Minibinder variants against a bacterial RelE/StbE family toxin

This site on a bacterial RelE/StbE family addiction module toxin presents a binder with several kinds of chemistry at once. Aromatic side chains lie beside a strand with backbone groups available for hydrogen bonding, while the neighbouring helices carry both acidic and basic residues. A binder has to cover nonpolar surface without leaving the surrounding polar groups stripped of water and unpaired.

Target sequence: MIWAVEFLPEAEDDFSRLDGSRQRLIAKAIEKARKNPLPSTEGGYGKPLGNHSVSALAELLKIKLKQQGLRIVYRLQRTDTRMLIIVIGVRTDGEVYKETQRRIDRHK

Starting minibinder, 85 residues: EIERILRRLRSLEPTPENKTIAAILVARAFHRAPYAEVRALVRRLAKAVARLGVRVSSSSPNELEVVYRNADGEPGTMRLRRVPQ

Predicted complex (target, then binder):
């Protein structure tokens, strides 16, 4: 099963600011993750974002591209079989968590 | 910015990764189009990505679907909503 992918407008902006080689790596990572975007505790590729108690409630997950220092943060939307991409960037885990919260609050 | 996106779409090589990139660029252009221009833009986007094997369809002015085959040959889909109300 292949999950649908949707982007917040801010995540589209994040993507467009990357150079072409990083864009290709992000694209490859997204296509791999959408085959099984469940949390790693359920056998998927997603790692919970930040401390688990808050992130698990909101189903916020990340994919880390170690060599490039890039992170992709998404919300898992199980009922729609969809990944909502929230943040893409070279931020630390703490910075990524704060920005994710800001963007979620902005959109409700 | 929309014209820059169209120019890039027309120059992308038809590789698997570039199909996903094209889908994301289509999403970006779609989200930034003025309401009065969105239908014409969708036609331009669809034409620009056709040679990449990427299909674009719209069921309404507020929704866009982009369909392509990914690097594994599996169908990829990106659904986009225009108005986050």
């Amino acid at each position: 099963m292949i999950w649908a992918v949707e982007f917040l407008p801010e995540a589209e902006d994040d993507f467009s600011r990357l150079d072409g080689s990083r864009q290709r790596l992000i694209a490859k990572a997204i296509e791999k993750a959408r085959k099984n975007p469940l949390p790693s505790t359920e056998g998927g590729y997603g790692k919970p974002l930040g401390n688990h108690s808050v992130s698990a409630l909101a189903e916020l997950l990340k994919i880390k591209l170690k060599q490039q220092g890039l992170r992709i943060v998404y919300r898992l939307q199980r009922t729609d079989t969809r990944m909502l991409i929230i943040v893409i960037g070279v931020r630390t885990d703490g910075e990524v968590y704060k920005e994710t919260q800001r963007r979620i609050d902005r959109h409700k | 910015e929309i014209e820059r996106i169209l120019r890039r779409l027309r120059s992308l090589e038809p590789t698997p990764e570039n199909k996903t990139i094209a889908a994301i660029l289509v999403a970006r252009a779609f989200h930034r189009a003025p309401y009065a221009e969105v239908r014409a833009l969708v036609r331009r986007l669809a034409k620009a990505v056709a040679r990449l094997g990427v299909r674009v369809s719209s069921s309404s002015p507020n929704e866009l679907e982009v369909v392509y085959r990914n690097a594994d040959g599996e169908p990829g889909t990106m659904r986009l909503r225009r108005v986050p109300q």

The starting design lays its second helix against the target and pairs its third strand with the target's strand. All structures here are models, and the effects on binding are computed from them rather than measured. Each round compares one substitution with the current lead, initially the starting design.

Round 1, I24→Y, gives a far poorer predicted binder. In the second helix, I24 rests against target F7 and F15, whereas the tyrosine variant cannot be placed reliably on the target. A large ring with a polar tip probably does not fit this nonpolar space, and I24 stays.

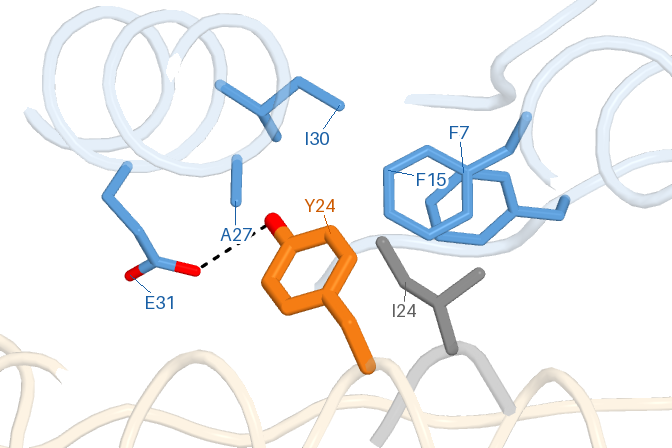
I24→Y is shown with the old side chain in gray, the new one in orange, and target F7, F15, A27, I30 and E31 in blue. Each close-up shows one of several predicted models, with close polar atoms joined by dashes; the description keeps to bonds found in a majority of the models.

In round 2, V83→K raises predicted affinity, and this variant becomes the current lead. Neither side chain at this loop position keeps a consistent contact with the target, so the contacts do not explain the gain.

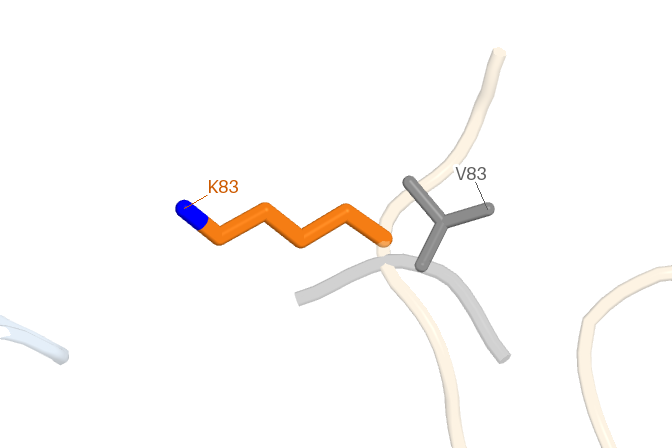
V83→K is shown with no target residue near enough to draw.

Round 3 tries I21→Y, and predicted affinity is much lower. I21, in the second helix, fits among target F15, Q23 and R24. With tyrosine, the model finds no dependable binding arrangement, which suggests that the ring is too bulky to let the helix settle. The isoleucine is retained.

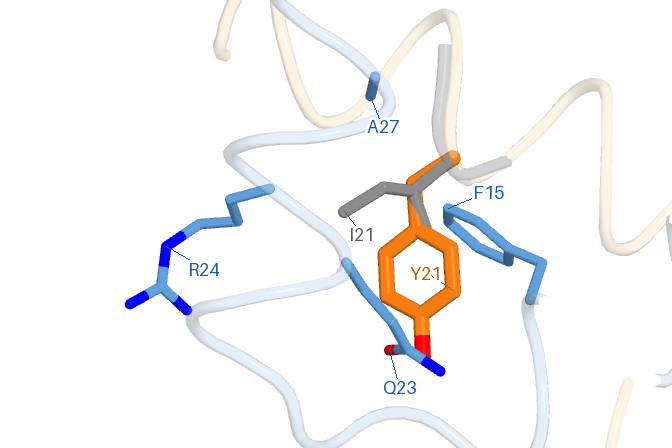
I21→Y appears with target F15, Q23, R24 and A27.

With L25→E in round 4, the design is a better predicted binder, and the substitution joins V83→K in the current lead. This second-helix position has no lasting target contact before or after. Nearby, binder R32 gains a hydrogen bond to the backbone of target P9, while binder R28 loses one to the backbone of target E12 and stops packing against target D13. The glutamate may act indirectly, by repositioning these arginines.

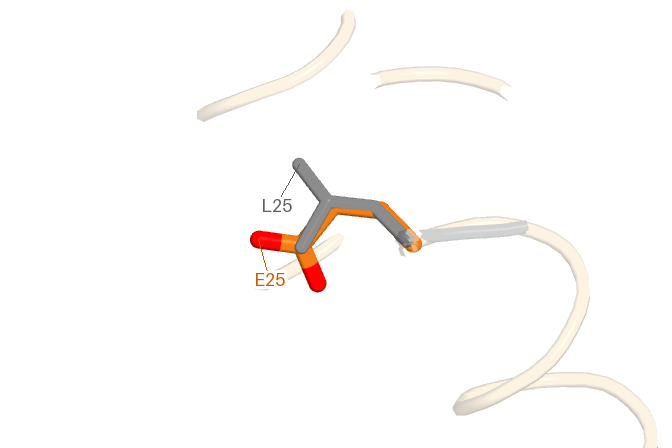
L25→E is shown without target residues, none being close by.

Round 5, R81→T, leaves predicted affinity about the same and is not kept. In the third strand, R81 forms a salt bridge with target E6 but also lies near the positive charge of target R82. Threonine hydrogen bonds to E6 instead. Losing an attraction and a repulsion together may leave little net effect.

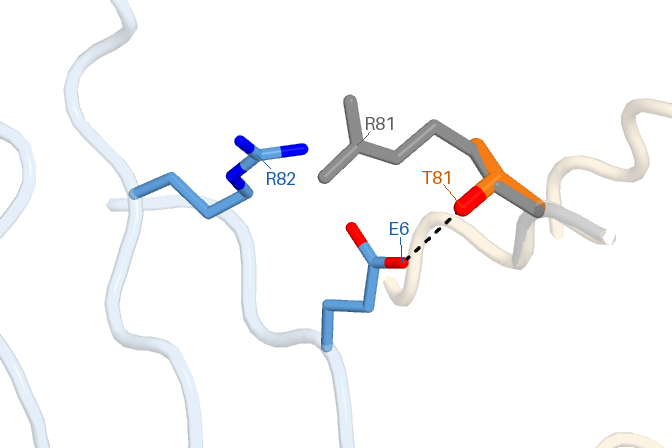
R81→T is drawn beside target E6 and R82.

In round 6, H31→S makes a poorer predicted binder, so H31 stays. This second-helix histidine both packs against target E12 and hydrogen bonds to it. Serine keeps a hydrogen bond but loses the packing, and the salt bridge from binder R81 to target E6 also disappears. The ring therefore seems to supply something that a small polar group cannot.

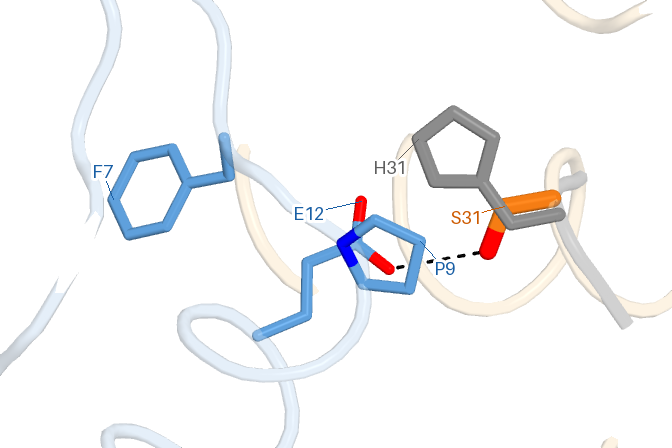
H31→S is shown near target F7, P9 and E12.

Round 7 brings E74→I, with no clear change in predicted affinity. E74, in the third strand, lies against target I2, while isoleucine makes no persistent contact. That contact appears dispensable, and the current lead stands.

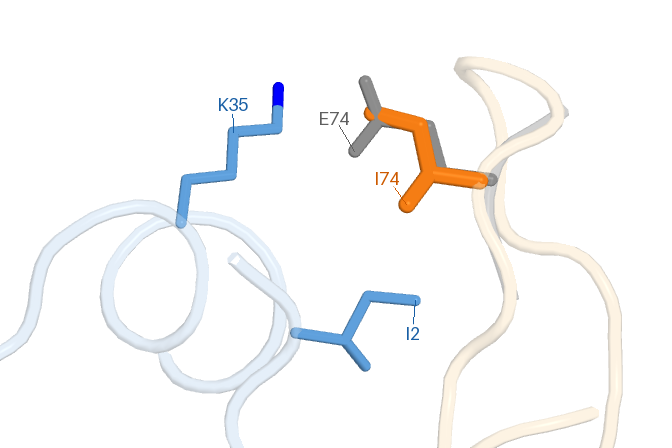
E74→I appears with target I2 and K35.

Round 8 tests L80→A, and predicted affinity is higher. The current lead now carries V83→K + L25→E + L80→A. The third-strand leucine has no regular target contact, and alanine only grazes target E6. Elsewhere, binder H31 gains packing against target P9, binder R79 is no longer close to the like charge of target R82, and binder R32 loses its hydrogen bond to the P9 backbone. The smaller side chain may let the helix and strand seat differently.

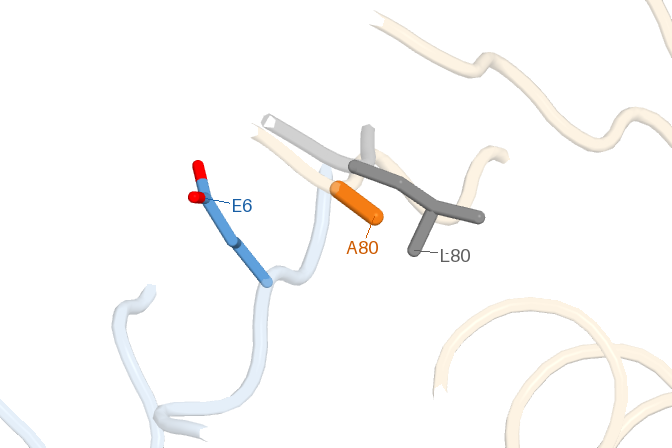
L80→A is drawn next to target E6.

In round 9, I24→V yields a comparable predicted binder and is not adopted. Valine preserves the packing against target F7 and F15 and also meets target E12. Taken with the tyrosine result, this suggests that the position suits a compact, branched hydrocarbon and can spare one carbon.

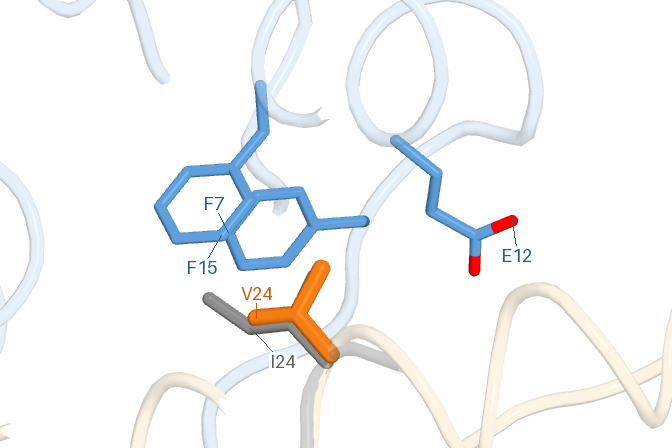
I24→V is shown among target F7, E12 and F15.

Round 10, R32→Y, has little effect on predicted affinity, and R32 remains. The salt bridge from this second-helix position to target D13 becomes a hydrogen bond. A neutral donor apparently serves that carboxylate about as well as a charged one.

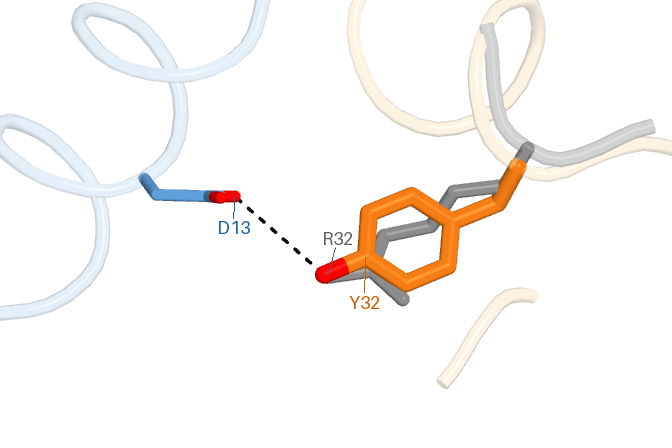
R32→Y appears beside target D13.

With G76→D in round 11, predicted affinity holds roughly steady. The third-strand glycine just brushes target R34, whereas aspartate packs against it and forms a salt bridge. However, the new charge sits near target E31, and binder N70 loses its packing on that glutamate. The gains and costs plausibly cancel, and glycine stays.

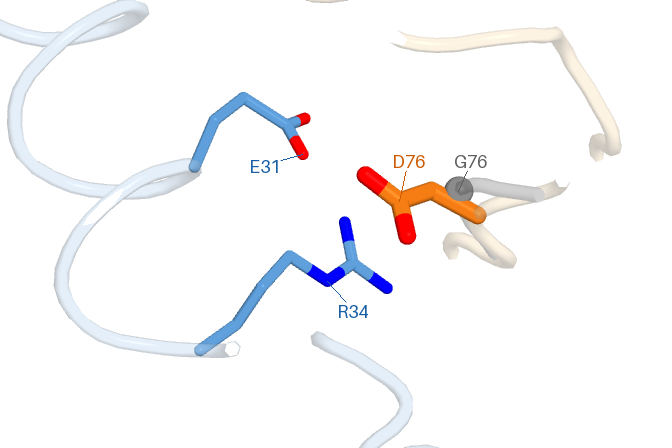
G76→D is drawn with target E31 and R34.

Round 12, V38→Q, produces a similar predicted binder and is set aside. Neither residue at this third-helix position engages the target consistently, which fits the lack of effect.

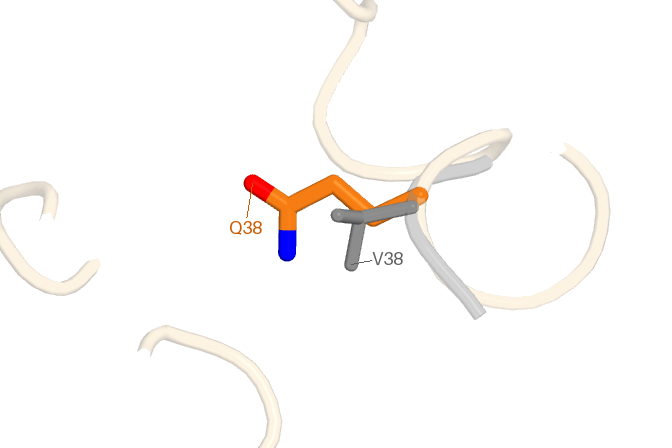
V38→Q is shown with no target residue within drawing range.

In round 13, R81→W leaves predicted affinity essentially unchanged, and the current lead is kept. Tryptophan makes only glancing contact with target E6, giving up both the salt bridge and the arginine's repulsion with target R82. Binder R79 now comes close to R82. As with threonine, the salt bridge appears to offer little net advantage.

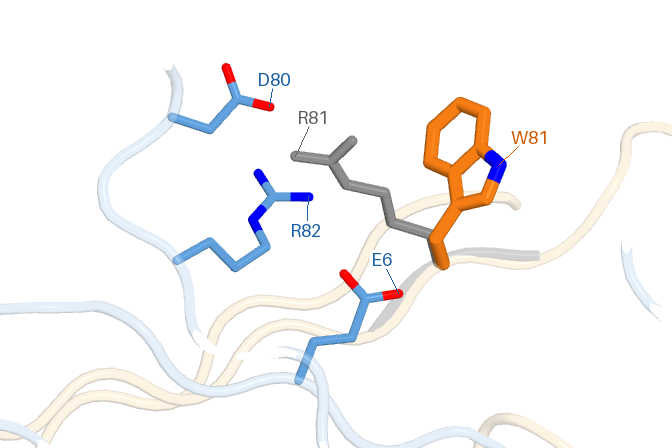
R81→W appears with target E6, D80 and R82.

Round 14 tries T77→S, an equivalent predicted binder that is not carried forward. Serine loses the packing against target A4, but this third-strand position keeps its backbone hydrogen bonds to target R34 and to the backbone of target V5. The main chain probably matters more here than threonine's methyl group.

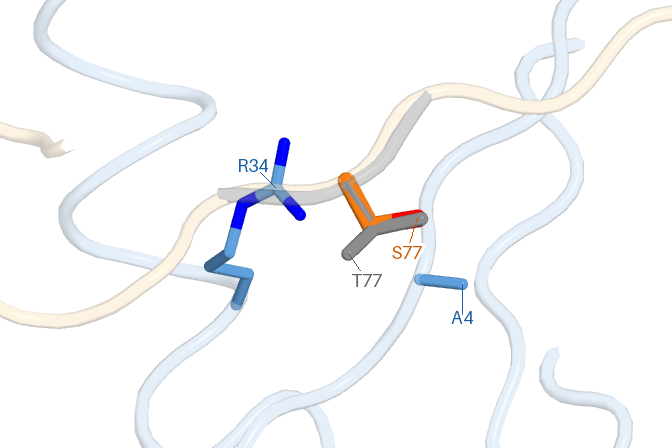
T77→S is shown beside target A4 and R34.

For E17→A in round 15, predicted affinity is much the same, and E17 stays. In the second helix, the glutamate leans on target R24 without forming a salt bridge, and alanine touches both R24 and target K28. The negative charge seems unnecessary despite these basic neighbours.

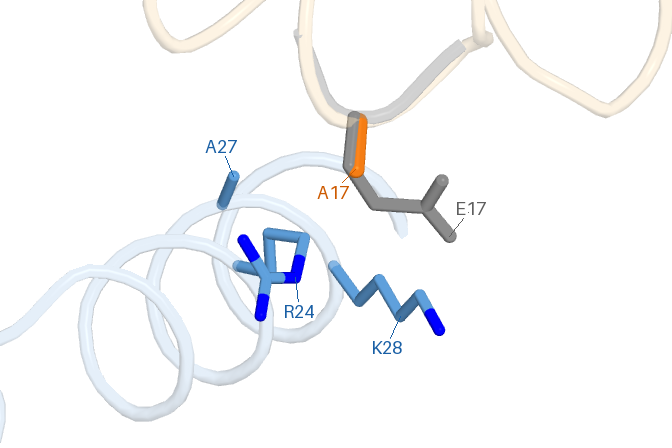
E17→A is drawn near target R24, A27 and K28.

Round 16, R28→Y, gives neither a better nor a poorer predicted binder, so R28 is retained. From the second helix, arginine packs against target E12 and S16, hydrogen bonds to S16 and forms a salt bridge with target D13. Tyrosine only packs against E12 and D13, while binder R32 regains its hydrogen bond to the backbone of target P9. Ring packing and that bond may offset the lost polar contacts.

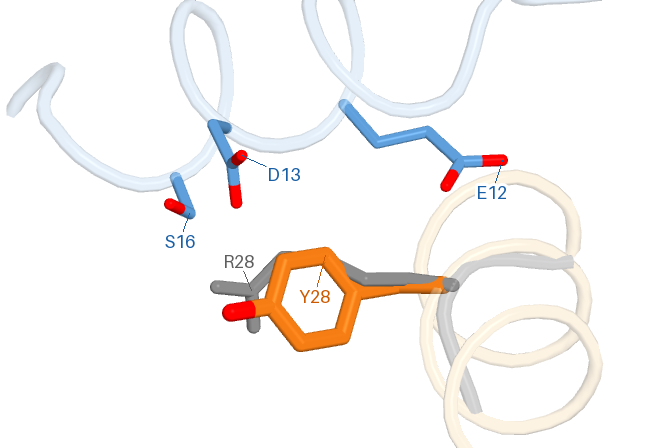
R28→Y appears with target E12, D13 and S16.

In round 17, R79→S makes no appreciable difference to predicted affinity and is not kept. This third-strand position still pairs with the backbone of target V5, and serine trades packing on target A4 for a hydrogen bond to target R82. Binder T77 also loses its packing on A4, as does binder N70 on target E31. The preserved strand pairing may explain the tolerance.

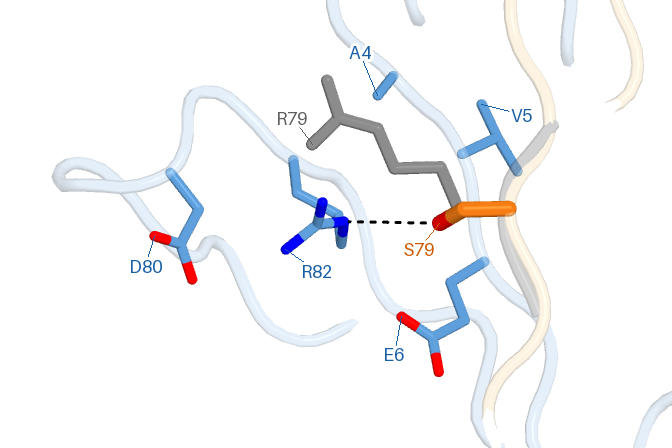
R79→S is shown with target A4, V5, E6, D80 and R82.

The best design of the series is V83→K + L25→E + L80→A. It is a far better predicted binder than the start, and its interface is modelled with confidence.

Final sequence: EIERILRRLRSLEPTPENKTIAAIEVARAFHRAPYAEVRALVRRLAKAVARLGVRVSSSSPNELEVVYRNADGEPGTMRARRKPQ

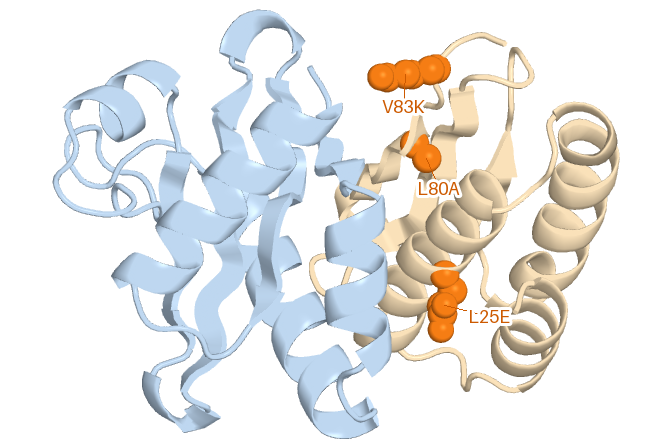
The whole final complex is shown with the target in pale blue, the binder in pale orange, and side chains that differ from the start as orange spheres.

The predictions favor a binder helix with compact, branched nonpolar side chains at positions 21 and 24, covering the patch around target F7 and F15. Isoleucine suits both, and valine also serves at 24. At binder position 31, they favor histidine, which packs against target P9 and E12 as well as hydrogen bonding to E12. Binder positions 28 and 32, facing the acidic part of the target, each accept arginine or tyrosine in separate tests.

Alongside the helix, the favored design pairs the backbone of binder positions 77 and 79 with target V5, and either position tolerates serine. Binder M78 covers target V5 and F7, while binder R8, T20, Y68 and D72 make polar contacts among target Q23, E31, R34 and K35, although no round tests these side chains.

Away from the main contacts, the predictions prefer glutamate at binder position 25, alanine at 80 and lysine at 83, probably for indirect reasons. They show no benefit from adding a salt bridge next to a like charge at 76. The changes to avoid are tyrosine at 21 or 24, probably other large rings there too, and shrinking H31 to serine.